The chemical problem at this site was how to cover a patch of tryptophans, prolines and aliphatic side chains, spread over helix, strand and loop, where few side chains offer hydrogen bonds. The target was an Actinoplanes protein containing an intradiol ring-cleavage dioxygenase domain, and the binder was a helical miniprotein of 63 residues. Every structure and binding effect described here was predicted by computation, not measured.

The target sequence, possibly one domain of the full protein: MNRENVPLTVKLRLMSANSGRPVPGYRVNLWHCDRASGGEQTSDTSGWVAFPSAFPGESAGHWPHMHFEVYRDSRAVHAAQLVLPGDGRHAAPMSLAADTCFAGGWPLEIPSMTGDPNRGLVATRTVDL

The starting binder: MTAEERFERLREVLGLSAKQLPRFLERYKDISKSPLYKDMLKQLIGEENAKILEEAYKDYKAQ

Predicted structure:
């Protein structure tokens, strides 16, 4: 049981930029650089994927962020990141600029955050494909 | 500083194009409601630029 890390659910909604409709049936692979959280999920009929996770561990020396890729069949069609704030319980995050795993670009990769550290946080982002 | 000077400073500090800055400012509406994000922003861009962001957001809303 991981009571040191704040629970985090990551929810992504895949939307078609061309049609404006949800995109079902695409695979999403999501991971953190230390591989402590993440996985693979397929979007549902409303375009949603959800990953039960935990806030990336502060001991990993990384600013809390996650990577994801979206696949249509075997082809990667989108790649991006989620840049997270602090979890509300632990020391201020380390410098993002010093994080060698971070691919750059943060202002547009910030998800909406809801919930609280005691009940768990939910990070939500719409992904236009 | 004028409003345009603040927008230009933020584009440089955030690494955003002229088209990208309005997208960030729309997101800032929700971001600014959380103390966690305010602390994150101060850490990432510094207190001076965080104040410039607050003023630029006021200018942006007035448009």
């Amino acid at each position: 049981m991981n009571r040191e890390n704040v629970p985090l659910t990551v929810k992504l909604r895949l939307m078609s930029a061309n049609s404006g409709r949800p995109v079902p049936g695409y695979r999403v692979n999501l991971w953190h650089c230390d591989r402590a959280s993440g996985g693979e999920q397929t979007s549902d009929t409303s375009g949603w994927v959800a990953f039960p996770s935990a806030f990336p561990g502060e001991s990993a020396g990384h600013w809390p962020h996650m990577h994801f890729e979206v696949y249509r069949d075997s082809r990667a069609v989108h790649a991006a990141q989620l840049v997270l704030p602090g979890d509300g319980r632990h020391a201020a995050p380390m410098s993002l600029a010093a994080d060698t795993c971070f691919a750059g670009g943060w202002p547009l990769e910030i998800p909406s955050m809801t919930g609280d550290p005691n009940r768990g946080l939910v990070a939500t982002r719409t992904v236009d494909l | 500083m004028t409003a345009e000077e603040r927008f230009e400073r933020l584009r440089e500090v955030l690494g955003l194009s002229a088209k990208q800055l309005p997208r960030f400012l729309e997101r800032y509406k929700d971001i600014s409601k959380s103390p966690l994000y305010k602390d994150m922003l101060k850490q990432l861009i510094g207190e001076e630029n965080a104040k410039i962001l607050e003023e630029a957001y006021k200018d942006y809303k007035a448009q």

In the starting model, binder residues L14, L16, Q20, R23 and F24 gathered around the target's P107 and L108, while R27 and I31 met its I110. The binder's third helix, from L36 to I45, lay across target residues including W63, P85 and W106. This design served as the current lead until a candidate improved on it.

The first candidate, L44M+K58E, left predicted affinity about the same. Binder L44 had packed against the target's W63, L96 and W106, whereas K58 had no steady contact. Methionine is a plausible hydrophobic substitute for leucine, but the candidate could not be placed reliably, so its fit remained unknown. Neither replacement was kept.

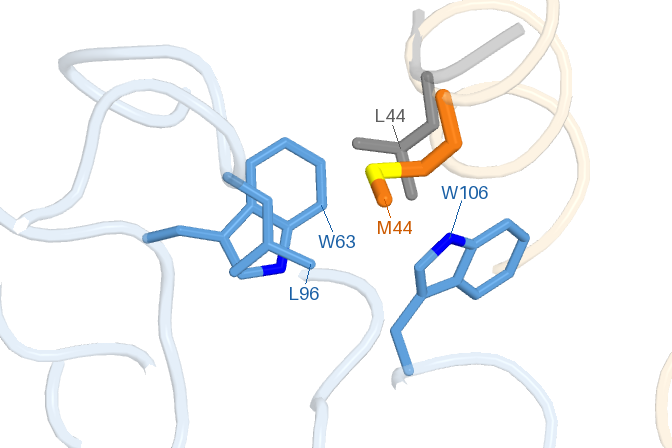
L44M is shown with target W63, L96 and W106, with the old side chain in gray, the new one in orange and target residues in blue. Only one of the repeated predictions is pictured each time, with dashes for its possible hydrogen bonds; the text goes by what most predictions agree on, which may be fewer bonds.

With L16Y+L44V, predicted affinity decreased. Binder L16 had rested on the target's P107 and L108, and the new binding geometry was uncertain. Valine may have been too short to reach the tryptophans that L44 touched, or tyrosine too bulky for the loop at position 16; the pair could not be separated.

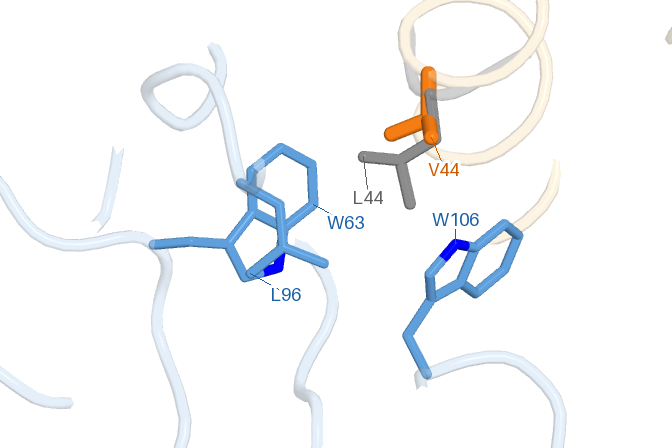
L44V is laid onto the earlier design's pose, with target W63, L96 and W106.

I31A alone gave a poorer predicted binder. The isoleucine, in the binder's second helix, had packed on the target's I110. No dependable model of the new complex emerged, but cutting the side chain back to a methyl group probably removed useful hydrophobic cover.

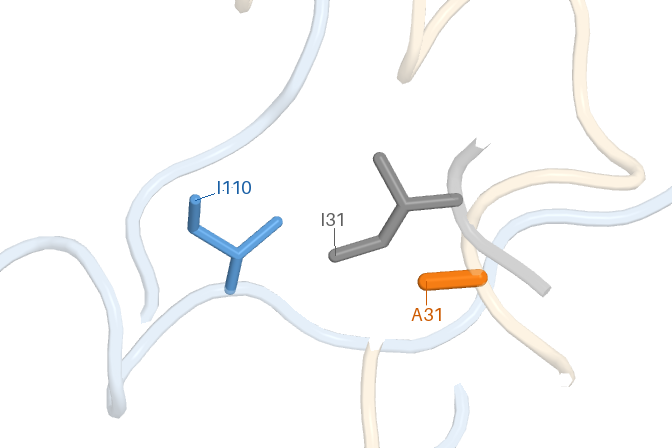
I31A is shown with target I110.

L41I was predicted to be tolerated. Both isomers packed on the target's W106 from the third helix, suggesting that this contact could accept a shift in branching when size and hydrophobicity were preserved. With nothing gained, the current lead kept leucine.

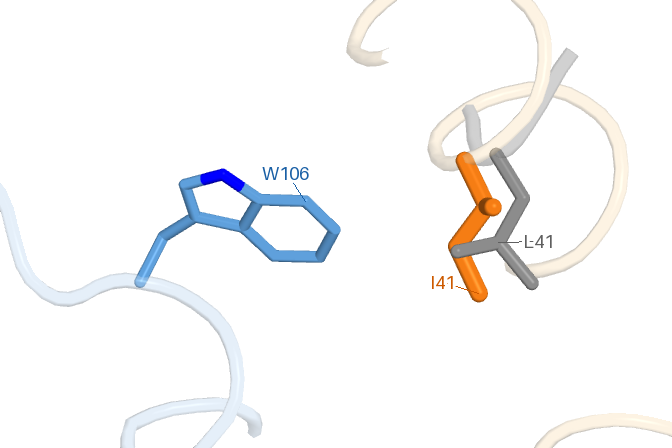
L41I is shown with target W106.

L16M+L36V was predicted to be damaging. These binder leucines had touched the target's P107 and L108, and its P85, respectively. Methionine is more flexible, and valine is shorter and less suited to a helix, so either might have loosened the packing. The candidate's placement was too uncertain to tell.

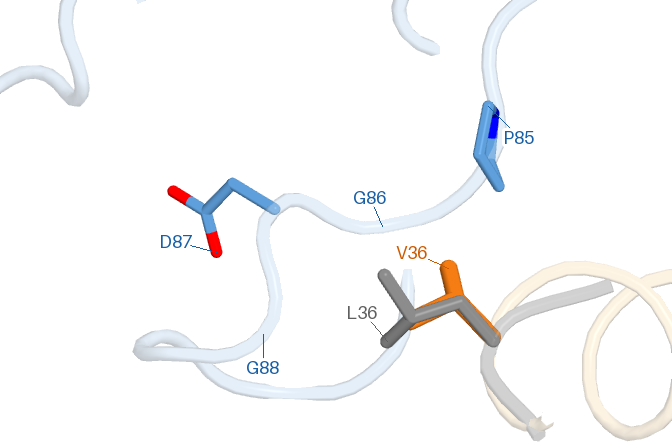
L36V is laid onto the earlier design's pose, with target P85, G86, D87 and G88.

For L16Y+Q20L, predicted affinity went down. Binder Q20, in the second helix, had shared the target's L108 with L16. Leucine against leucine looks reasonable, but the modelling did not settle on a trustworthy arrangement. Every candidate so far that changed L16 had fared worse, though always with a second replacement that might have been responsible.

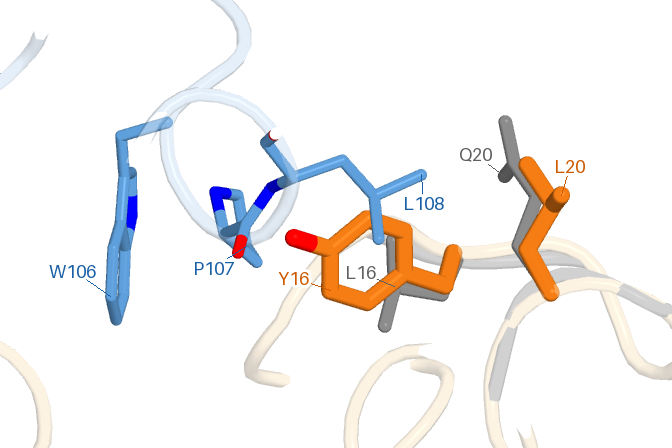
L16Y and Q20L are laid onto the earlier design's pose, with target W106, P107 and L108.

Y37L increased predicted affinity greatly. The tyrosine, in the third helix, had packed on the target's P85, I110 and M113 and hydrogen-bonded to the backbone of P111. Leucine gave up that bond, retained the packing and added target S112, while binder M40 gained contacts with target V83 and L84. The smaller side chain probably let the helix seat more closely, which would have outweighed the lost hydrogen bond. This candidate became the current lead.

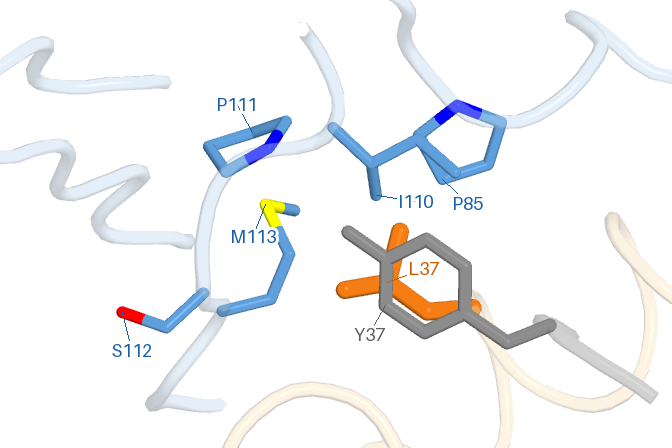
Y37L is shown with target P85, I110, P111, S112 and M113.

On that background, M40T made a poorer predicted binder. Methionine had extended from the third helix to the target's W63, V83, L84, P85 and I110, whereas threonine reached only W63 and P85. A short, partly polar side chain apparently left this hydrophobic recess underfilled.

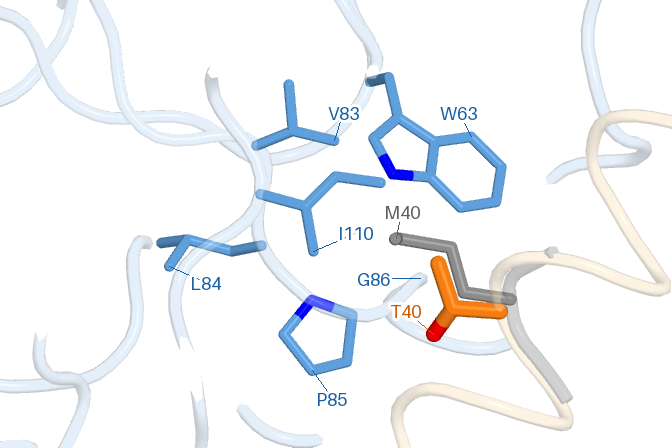
M40T is shown with target W63, V83, L84, P85, G86 and I110.

F24Y was predicted to be severely damaging. Either ring packed on the target's P107 from the second helix, so the contacts did not explain the loss. One possibility is that the added hydroxyl was buried without a hydrogen-bonding partner.

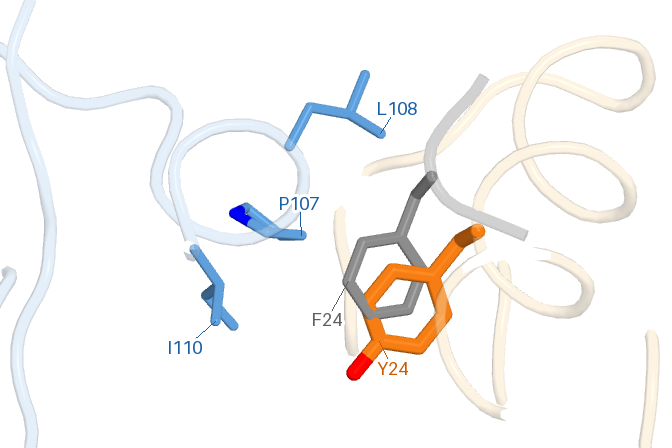
F24Y is shown with target P107, L108 and I110.

With L41Y, predicted affinity fell sharply. In the current lead, binder L41 packed against both W106 and I110 of the target, and the tyrosine candidate yielded no credible docking. Since isoleucine had been tolerated in the starting design, the likely difficulty was fitting a large, polar-tipped ring into a space suited to a compact aliphatic group.

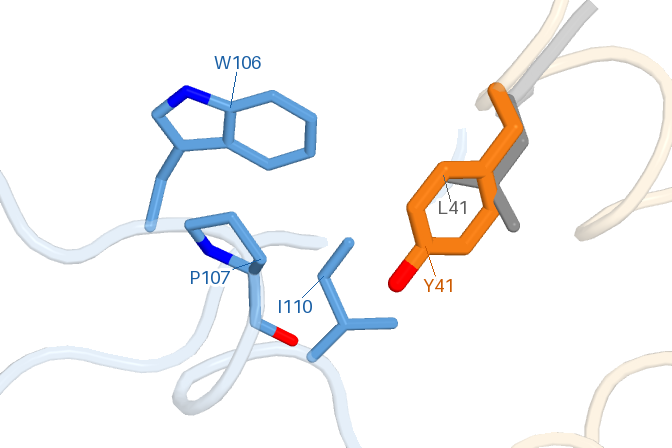
L41Y is shown with target W106, P107 and I110.

M40W produced a much poorer predicted binder. Tryptophan still touched the target's W63, V83, P85 and I110 but lost L84, and farther along the helix binder I45 lost its contact with target W106. The rigid indole may have propped the helix away from the surface. Together with the threonine result, this suggested a need for reach without excess bulk.

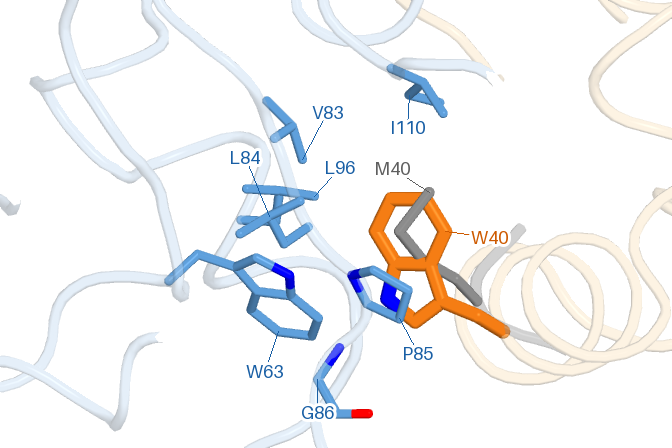
M40W is shown with target W63, V83, L84, P85, G86, L96 and I110.

F24L+M40L lowered predicted affinity by a large margin. It removed the binder's ring against target P107 and shortened the side chain that reached V83 and L84. The resulting structure was too uncertain to assign blame, but keeping both positions hydrophobic was evidently not enough.

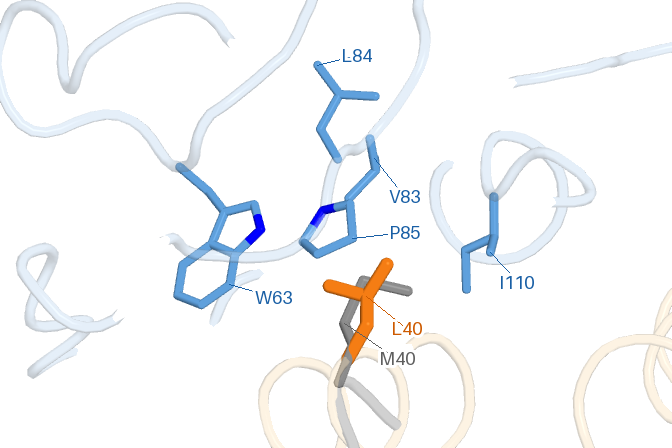
M40L is shown with target W63, V83, L84, P85 and I110.

Q20F+L37A was also predicted to be highly damaging. Binder Q20 had lain against the target's L108, and L37 against P85, I110, S112 and M113; the new contacts could not be established. Alanine may have left a cavity where leucine had fitted, although the phenylalanine could also have been at fault.

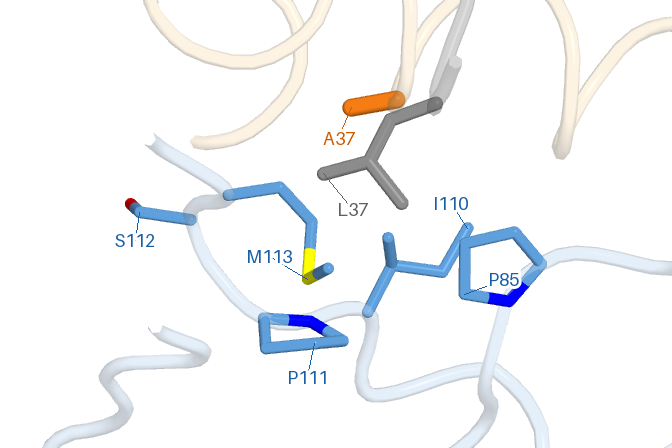
L37A is shown with target P85, I110, P111, S112 and M113.

E12R+Q43I was predicted to be advantageous. Binder position 12, in the first helix, made no steady target contact with either side chain, while position 43, in the third, packed on the target's W63 before and after. Isoleucine plausibly offered the indole a better nonpolar partner than glutamine, but the charge reversal could have contributed through longer-range electrostatics or the binder's own fold. Both replacements joined Y37L in the current lead.

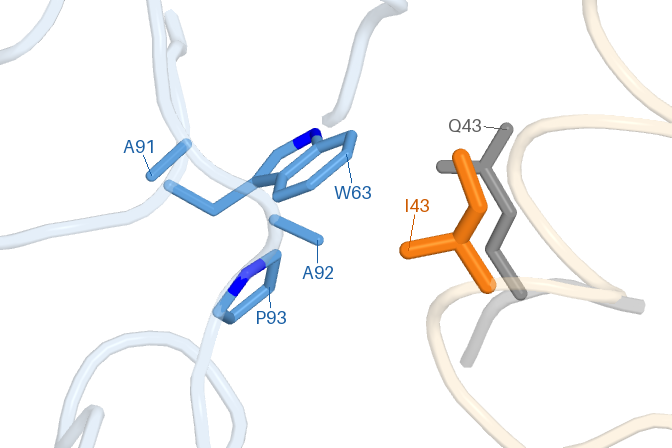
Q43I is shown with target W63, A91, A92 and P93.

Q20R+S34N decreased predicted affinity. Arginine maintained the packing on target L108, and binder loop position 34 only grazed target M113 as either serine or asparagine. Binder L37, however, lost its contact with target S112. A small shift of the third helix might account for this, though it could not be traced to either replacement.

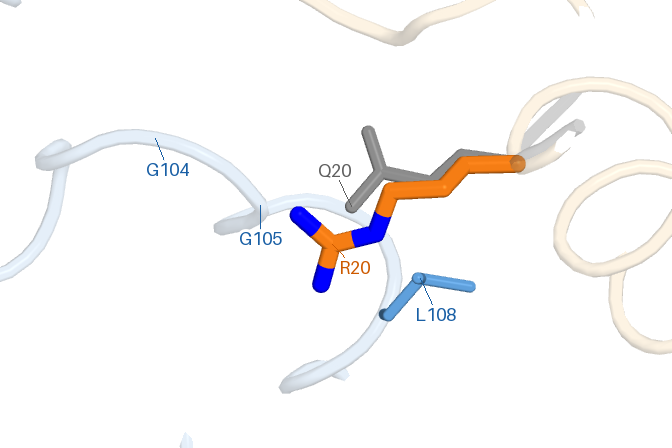
Q20R is shown with target G104, G105 and L108.

R23Q left predicted affinity essentially unchanged. Arginine had packed on the target's L108 from the second helix, and the shorter glutamine merely brushed it. Neither that contact nor the positive charge seemed to contribute much, and the current lead retained arginine.

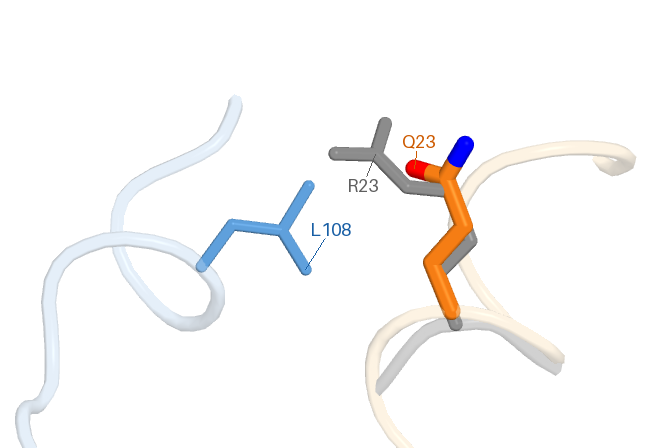
R23Q is shown with target L108.

The best design overall therefore carried E12R+Y37L+Q43I. It was a far better predicted binder than the start, and its interface was modelled with confidence.

Its sequence: MTAEERFERLRRVLGLSAKQLPRFLERYKDISKSPLLKDMLKILIGEENAKILEEAYKDYKAQ

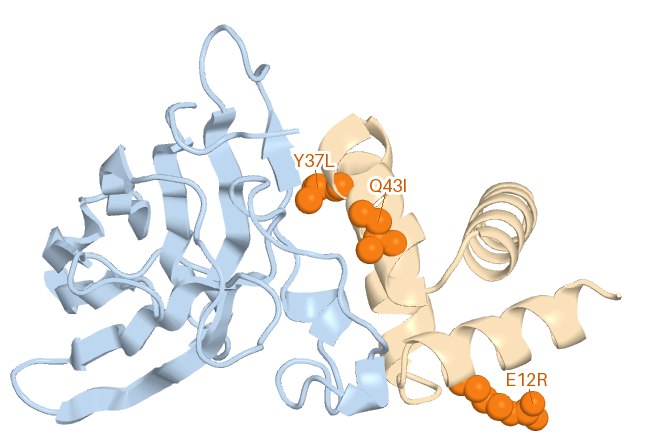
The final complex is shown with the target in pale blue, the binder in pale orange and the side chains that differ from the start as orange spheres.

Taken together, the predictions favored a closely fitted hydrophobic face on the binder's third helix. They preferred leucine at position 37, against the target's P85, I110, S112 and M113, and long, flexible methionine at 40, reaching V83 and L84. Position 41 suited a medium aliphatic side chain against target W106. Binder L44 and I45 completed the cover of that tryptophan, and isoleucine at 43 against target W63 was favored, though only tested together with arginine at 12.

Elsewhere on the binder, the predictions favored phenylalanine at 24 against target P107 and isoleucine at 31 against target I110. Binder L14 and R27 were never varied, but the former packed on target W106 and P107 and the latter hydrogen-bonded to the backbone of L108 and I110 in the final model. Binder L16 and Q20 looked worth retaining on the weaker evidence of paired replacements, while position 23 accepted glutamine. The choices to avoid, by these predictions, were tyrosine at 24, 37 or 41, tryptophan at 40, and short side chains at 31 or 40. Fit appeared to matter more than added bulk, even at the price of a hydrogen bond.